# Mutations in a minibinder against a winged helix DNA-binding domain-containing protein

A largely helical surface that mixes aliphatic and aromatic side chains with charged ones poses a chemical problem: a binder must shield the nonpolar groups from water without stranding a charge. The target here is a winged helix DNA-binding domain-containing protein from unclassified Candidatus Gracilibacteria, possibly a single domain of it, and the binder has 80 residues.

Target sequence: MLEPLFIDVVRFQIVVNLFREKNDFTTLKEKLGISDGNLSFHLKKLEKAEIIHTEKAFSGKKVKTFVELTDSGRKKLFEHLYELENITKDIK

Starting binder: SLQEGLAEMNSQLKAFAKKNKLLDPKDFTYDKLANGLKLFFKATKKKAKETGDPNDIEIAKLGESFAVQFGFLAFLKRNQ

Modelled complex:
């Protein structure tokens, strides 16, 4: 129920940003304040797990990498958050 | 394992919250929990720096992550 990939703070922040809206790579990198390599590393892990989808598409004359949360990724996020709530019920 | 790390973090959080009176059931909100976790993370980070112990460092990393995650949960609960 907790998603192990979401325990990493950078990957959790990626998923949260994508929950609100589709992003391109550059916009997501700027929002998180991290390097290209760091973002690419985390996106590869999330895409391999089918949590996100990436697609290269033209935006004018430039090719952009768009990133969005999949239906599976949305489901995993809500299951993870539900488990977080259950953990709070054990805190007195 | 992840489950063991979470159990240890939860145990330390409960002790911290009780010691600092952060989680009164009559006055509980997710905002108060998120703020308490920020204090918890600060404490675990300080201990990890003082000891250099790998277990303390791992708890500090989990504490940082969960402070962010419960901050997001609190945001969702405010906007329901």
């Amino acid at each position: 129920m907790l998603e192990p990939l979401f325990i990493d703070v950078v990957r959790f922040q990626i998923v949260v940003n994508l929950f609100r809206e589709k992003n391109d790579f550059t916009t997501l990198k700027e929002k998180l304040g991290i390097s290209d390599g760091n973002l690419s590393f985390h996106l590869k892990k999330l895409e391999k797990a089918e949590i996100i989808h990436t697609e290269k598409a033209f935006s004018g004359k430039k090719v952009k990498t768009f990133v969005e949360l999949t239906d599976s990724g949305r489901k995993k996020l809500f299951e993870h958050l539900y488990e977080l709530e259950n953990i709070t019920k054990d805190i007195k | 394992s992840l489950q063991e790390g979470l159990a240890e973090m939860n145990s330390q959080l409960k002790a911290f919250a009780k010691k600092n009176k952060l989680l009164d059931p009559k006055d509980f909100t997710y905002d108060k929990l998120a703020n308490g976790l920020k204090l918890f993370f600060k404490a675990t980070k300080k201990k990890a720096k003082e000891t250099g112990d790998p277990n303390d460092i791992e708890i500090a990393k989990l504490g940082e992550s969960f402070a962010v995650q419960f901050g997001f949960l609190a945001f969702l609960k405010r906007n329901q």

All structures and effects on binding are computed predictions, not measurements. Each mutant is compared with the parent sequence, the best design up to that point.

## Helix 3 and the surface around target F12

Carrying Q69→S in helix 3, the binder improves on the parent sequence in predicted binding. Glutamine hydrogen-bonds to target H80 and the F6 backbone, whereas serine keeps only the contact with target F12, and binder S65 now rests against target I7. A smaller residue may let the helix sit closer. The mutation is carried forward.

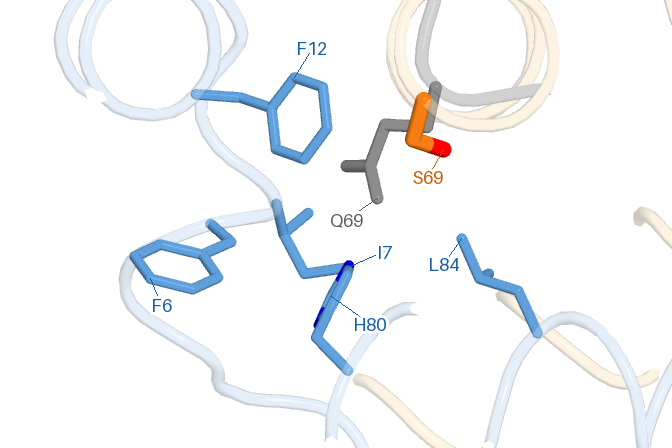
Q69→S, with the old side chain gray, the new one orange, and target F6, I7, F12, H80 and L84 blue. These views use one predicted model apiece and draw its polar contacts as dashes; only those that persist from model to model count as bonds in the text.

The double mutant E64→I and V68→L, also in helix 3, shows a large loss of predicted affinity. Both positions still meet target V9, and position 68 still meets F12. The contacts do not explain the loss, and neither mutation can be singled out.

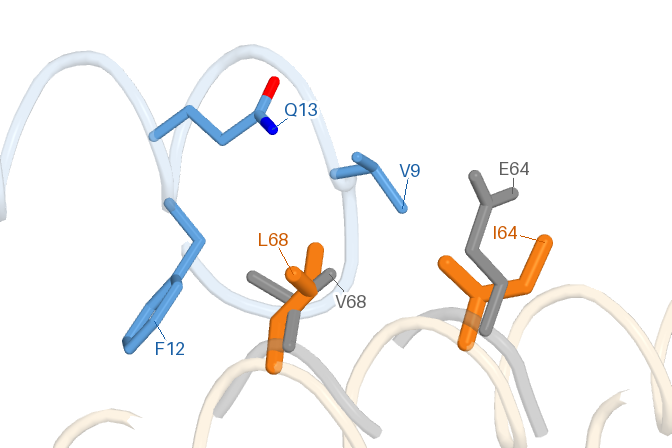
E64→I and V68→L beside target V9, F12 and Q13.

The S69→L change severely hurts predicted binding. Serine lies against target F12, but with leucine the binder cannot be placed reliably. Together with the glutamine comparison, this suggests that space here is limited, even for a nonpolar group.

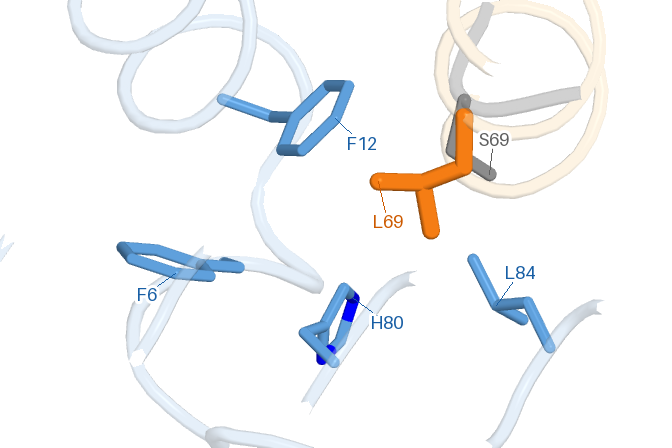
S69→L near target F6, F12, H80 and L84.

Modelled binding by the helix 3 mutant F72→M trails far behind that of the parent sequence. Methionine reaches the same target residues as phenylalanine: F12, V16, F19, L77 and L81. The difference may lie in shape, with a rigid, flat ring fitting this cluster better than a flexible chain.

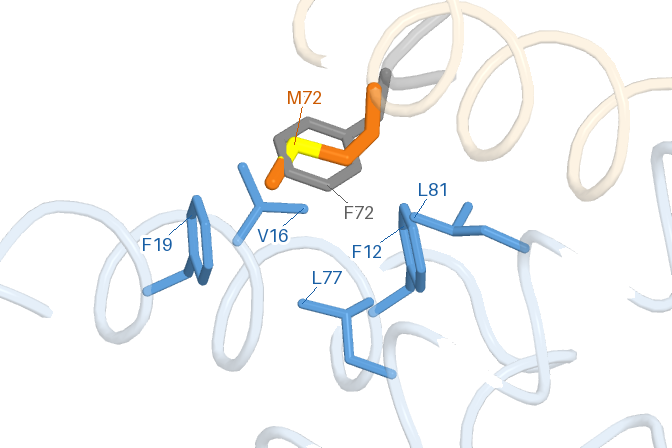
F72→M among target F12, V16, F19, L77 and L81.

## Along the target's C-terminal helix

Under Y30→F in helix 2, predicted affinity hardly moves. The ring loses its hydroxyl and trades contact with target T88 for E85, so the hydroxyl appears dispensable in this background. The parent sequence keeps tyrosine.

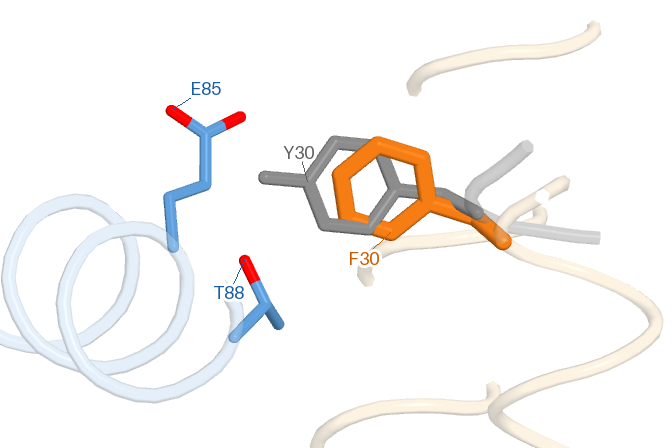
Y30→F beside target E85 and T88.

With L13→E in helix 1 and F66→W in helix 3, the binder is greatly impaired in predicted binding. In the parent sequence, L13 meets target I91 and F66 meets target L84 and I87; the mutant has no dependable bound arrangement. A charge against a nonpolar surface, an oversized ring, or both could be responsible.

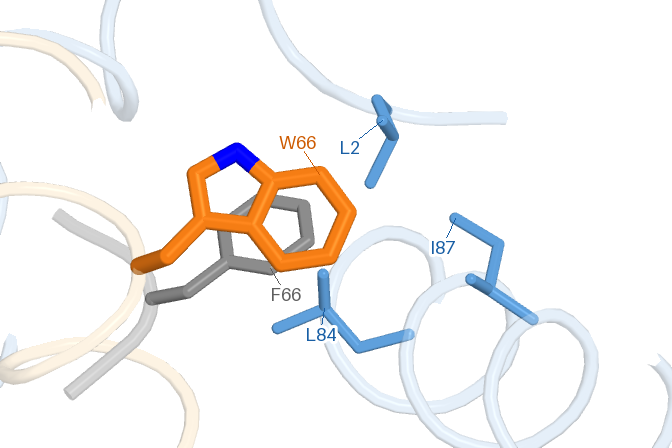
F66→W near target L2, L84 and I87.

The loop mutant L23→R loses predicted affinity. Leucine only grazes target I91, arginine finds no lasting partner, and binder L2 loses contact with target I7. So faint an original contact explains little, and the effect may be indirect.

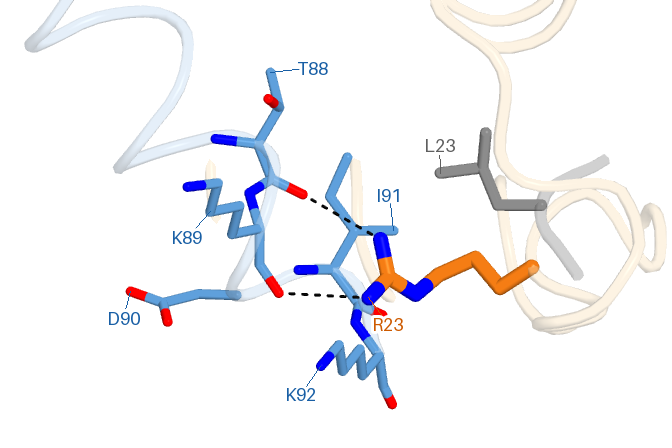
L23→R near target residues T88 to K92, with the old binder superimposed on the new pose.

## The patch around target F19

The F72→V change hurts computed binding. Valine retains target F12 and V16 but falls short of F19, L77 and L81, probably leaving the cluster underfilled. The contacts do not explain why this costs less than methionine.

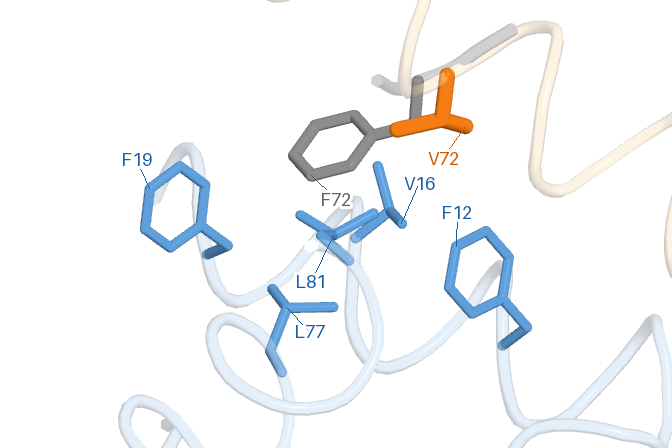
F72→V among target F12, V16, F19, L77 and L81.

Predicted binding by L76→G falls far below that of the parent sequence. This helix 3 leucine rests on target F19, and the mutant's placement is uncertain. Glycine removes the nonpolar side chain and may also loosen the helix.

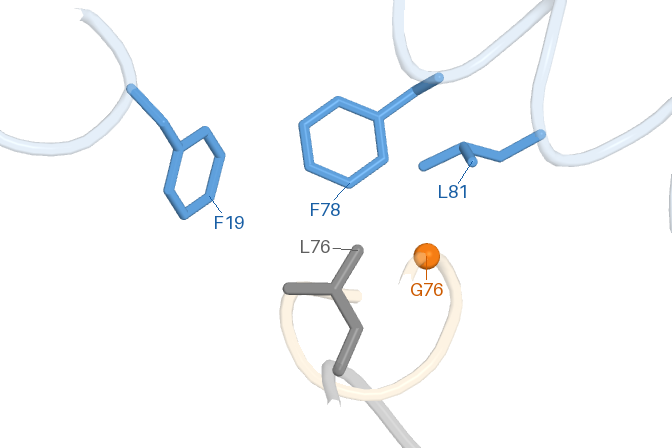
L76→G near target F19, F78 and L81, with the mutant superimposed on the earlier design's pose.

## Target D90, E85 and R20

Under K14→V in helix 1 and Y30→K in helix 2, predicted affinity drops sharply. Position 14 exchanges a hydrogen bond to the target D90 backbone for contact with I91, while position 30 leaves target T88 and forms a salt bridge with E85. The new ion pair apparently cannot offset what the two mutations remove.

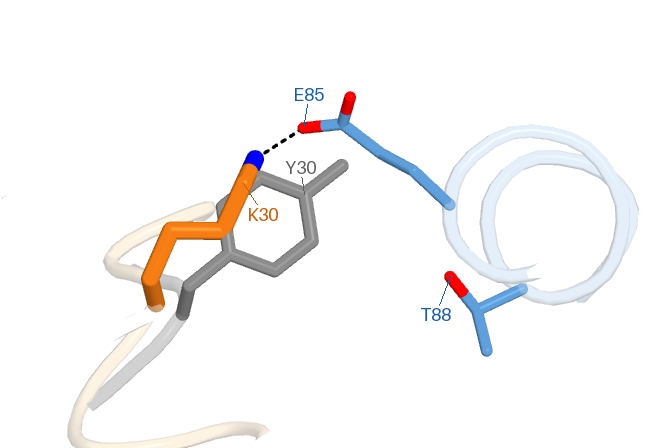
Y30→K beside target E85 and T88.

Carrying F75→E in helix 3, the binder is expected to bind better than the parent sequence. Phenylalanine merely brushes target R20, whereas glutamate forms a salt bridge with it, and binder K14 gains packing against target D90. A complementary charge seems more useful here than a scarcely engaged ring. The mutation joins the parent sequence.

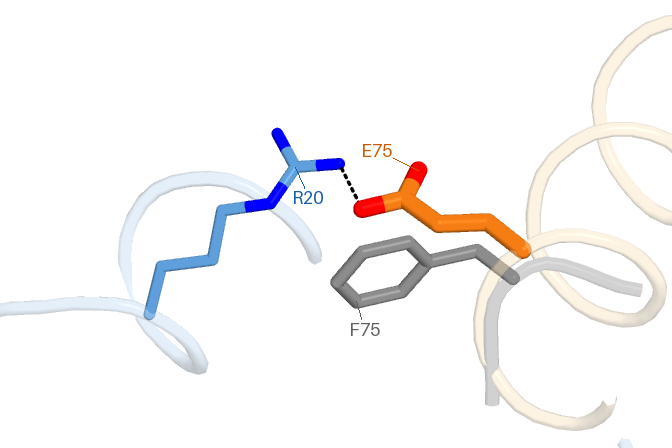
F75→E beside target R20.

## The helix 1 and helix 3 faces

The helix 3 mutant F70→R suffers a large loss of predicted affinity. Phenylalanine sits against target L84 and T88, which arginine only skims. New nonpolar contacts elsewhere do not compensate, suggesting that this patch needs hydrophobic cover.

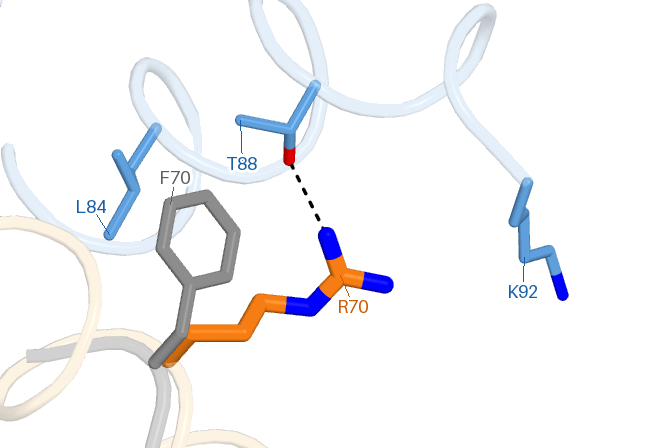
F70→R near target L84, T88 and K92.

The L6→Y change in helix 1 weakens modelled binding. Leucine hardly reaches target L2, while tyrosine engages it more fully. The added contact leaves the loss unexplained.

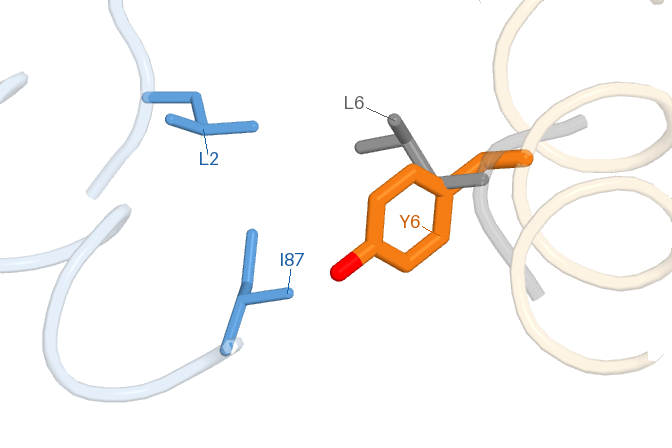
L6→Y near target L2 and I87.

Predicted binding by K14→V alone trails that of the parent sequence. Valine meets target I91 but gives up lysine's packing and backbone hydrogen bond with D90. Binder F66 and V68 also lose target I87 and V9, respectively. Lysine's long, polar side chain may help seat the binder.

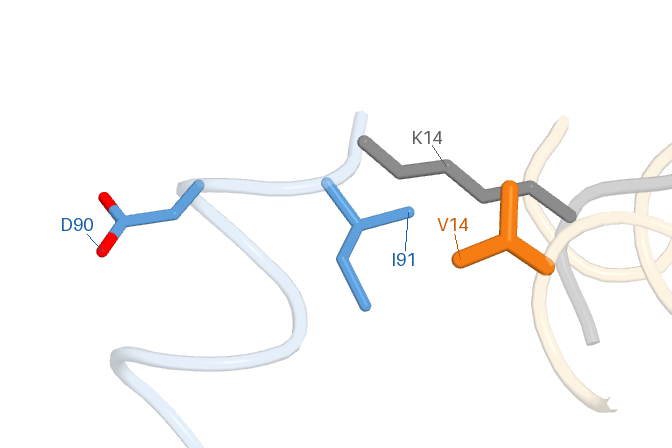
K14→V beside target D90 and I91.

Under V68→L and S69→N, computed affinity falls steeply. Leucine adds target Q13 to V9 and F12, while asparagine keeps target F12, adds L84 and hydrogen-bonds to H80. Crowding by the larger side chains is plausible, although their effects cannot be separated.

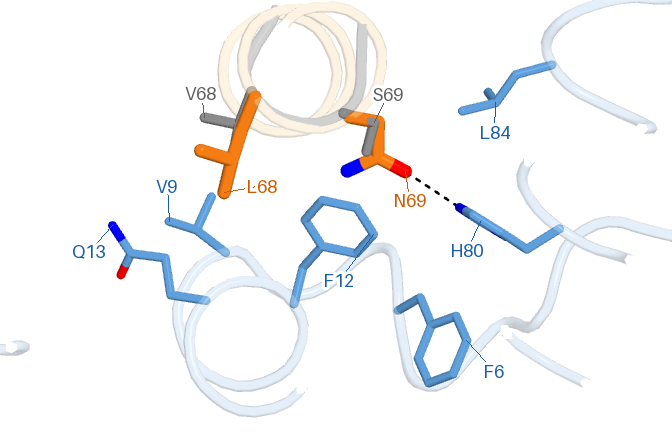
V68→L and S69→N among target F6, V9, F12, Q13, H80 and L84.

## Around target L81, L84 and E85

With N10→L in helix 1 and L73→I in helix 3, the binder improves in predicted binding. Position 10 goes from glancing contacts with target D90 and I91 to packing against I87. Position 73 adds target L81 and L84 to its contact with E85. Better hydrophobic coverage probably outweighs the contacts lost at target P4 and D90, but neither mutation can take sole credit. Both are carried forward.

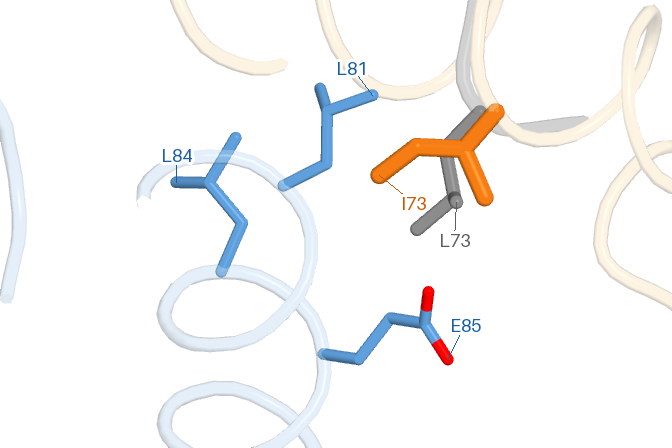
L73→I beside target L81, L84 and E85.

The I73→R mutant shows a loss of predicted affinity. Arginine keeps target L81 and forms a salt bridge with E85, but loses L84, and the bridge from binder K77 to target E85 disappears. It seems to displace an existing ion pair while sacrificing nonpolar packing.

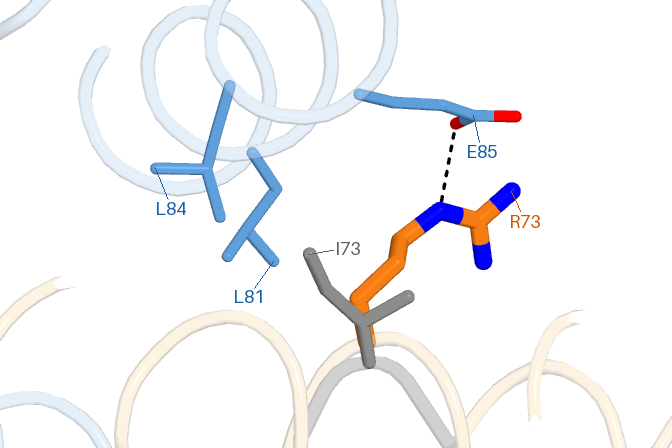
I73→R beside target L81, L84 and E85.

The combined K14→R and F72→I change hurts predicted binding. Position 14 stays in marginal contact with the target, while isoleucine keeps target F12 and V16 but loses F19 and L81. The resemblance to F72→V points toward the missing ring, though arginine may contribute.

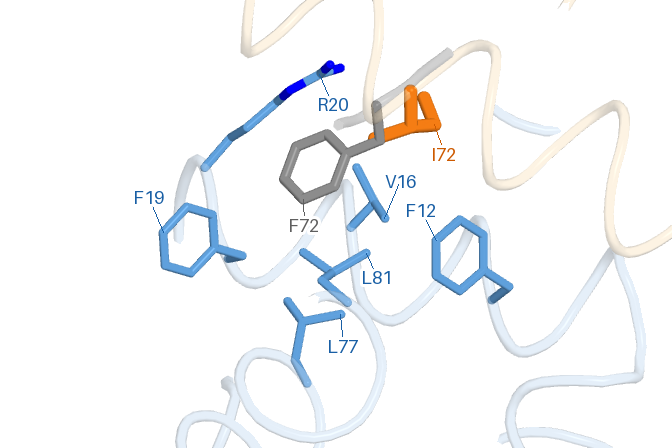
F72→I among target F12, V16, F19, R20, L77 and L81.

Modelled binding by F70→Q lags behind that of the parent sequence. Phenylalanine covers target L84, E85 and T88, whereas glutamine just reaches T88. As with arginine, a polar chain appears unable to replace the ring's packing.

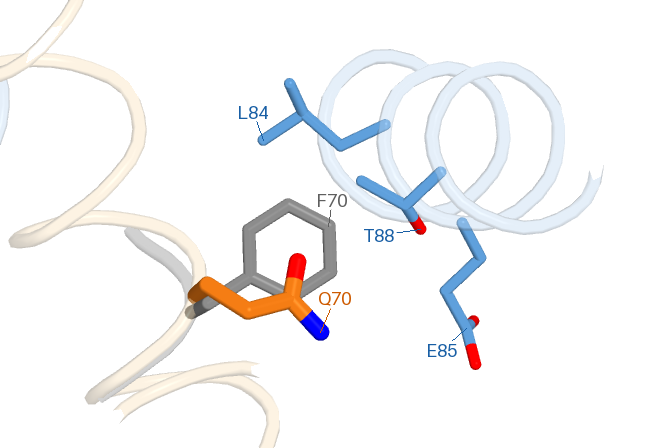
F70→Q beside target L84, E85 and T88.

## The whole interface

The best design carries N10→L, Q69→S, L73→I and F75→E, and is predicted to bind far better than the starting binder.

Final binder: SLQEGLAEMLSQLKAFAKKNKLLDPKDFTYDKLANGLKLFFKATKKKAKETGDPNDIEIAKLGESFAVSFGFIAELKRNQ

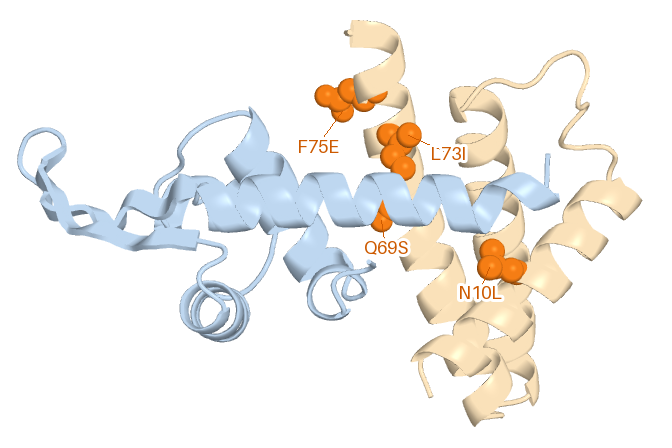
The final complex, with the target pale blue, the binder pale orange and side chains that differ from the start as orange spheres.

The predictions favor a hydrophobic face on binder helix 3. Phenylalanine is preferred at 72, in the target's F12, V16, F19 and L81 cluster, and at 70, over target L84 and T88, with leucine at 76 and a small serine at 69. Binder V68, F66 and I73 complete that face, and L10 and L13 on helix 1 cover target I87 and I91, although these five are tested only in double mutants. Around this core, the favored design keeps lysine at 14 and pairs binder E75 with target R20 and binder K77 with target E85.

The predictions argue against larger residues at 69, polar ones at 70, loss of the ring at 72, glycine at 76, arginine at 23 or 73, valine at 14 and tyrosine at 6. An extra hydrogen bond or salt bridge appears worthwhile only where it leaves the nonpolar fit intact.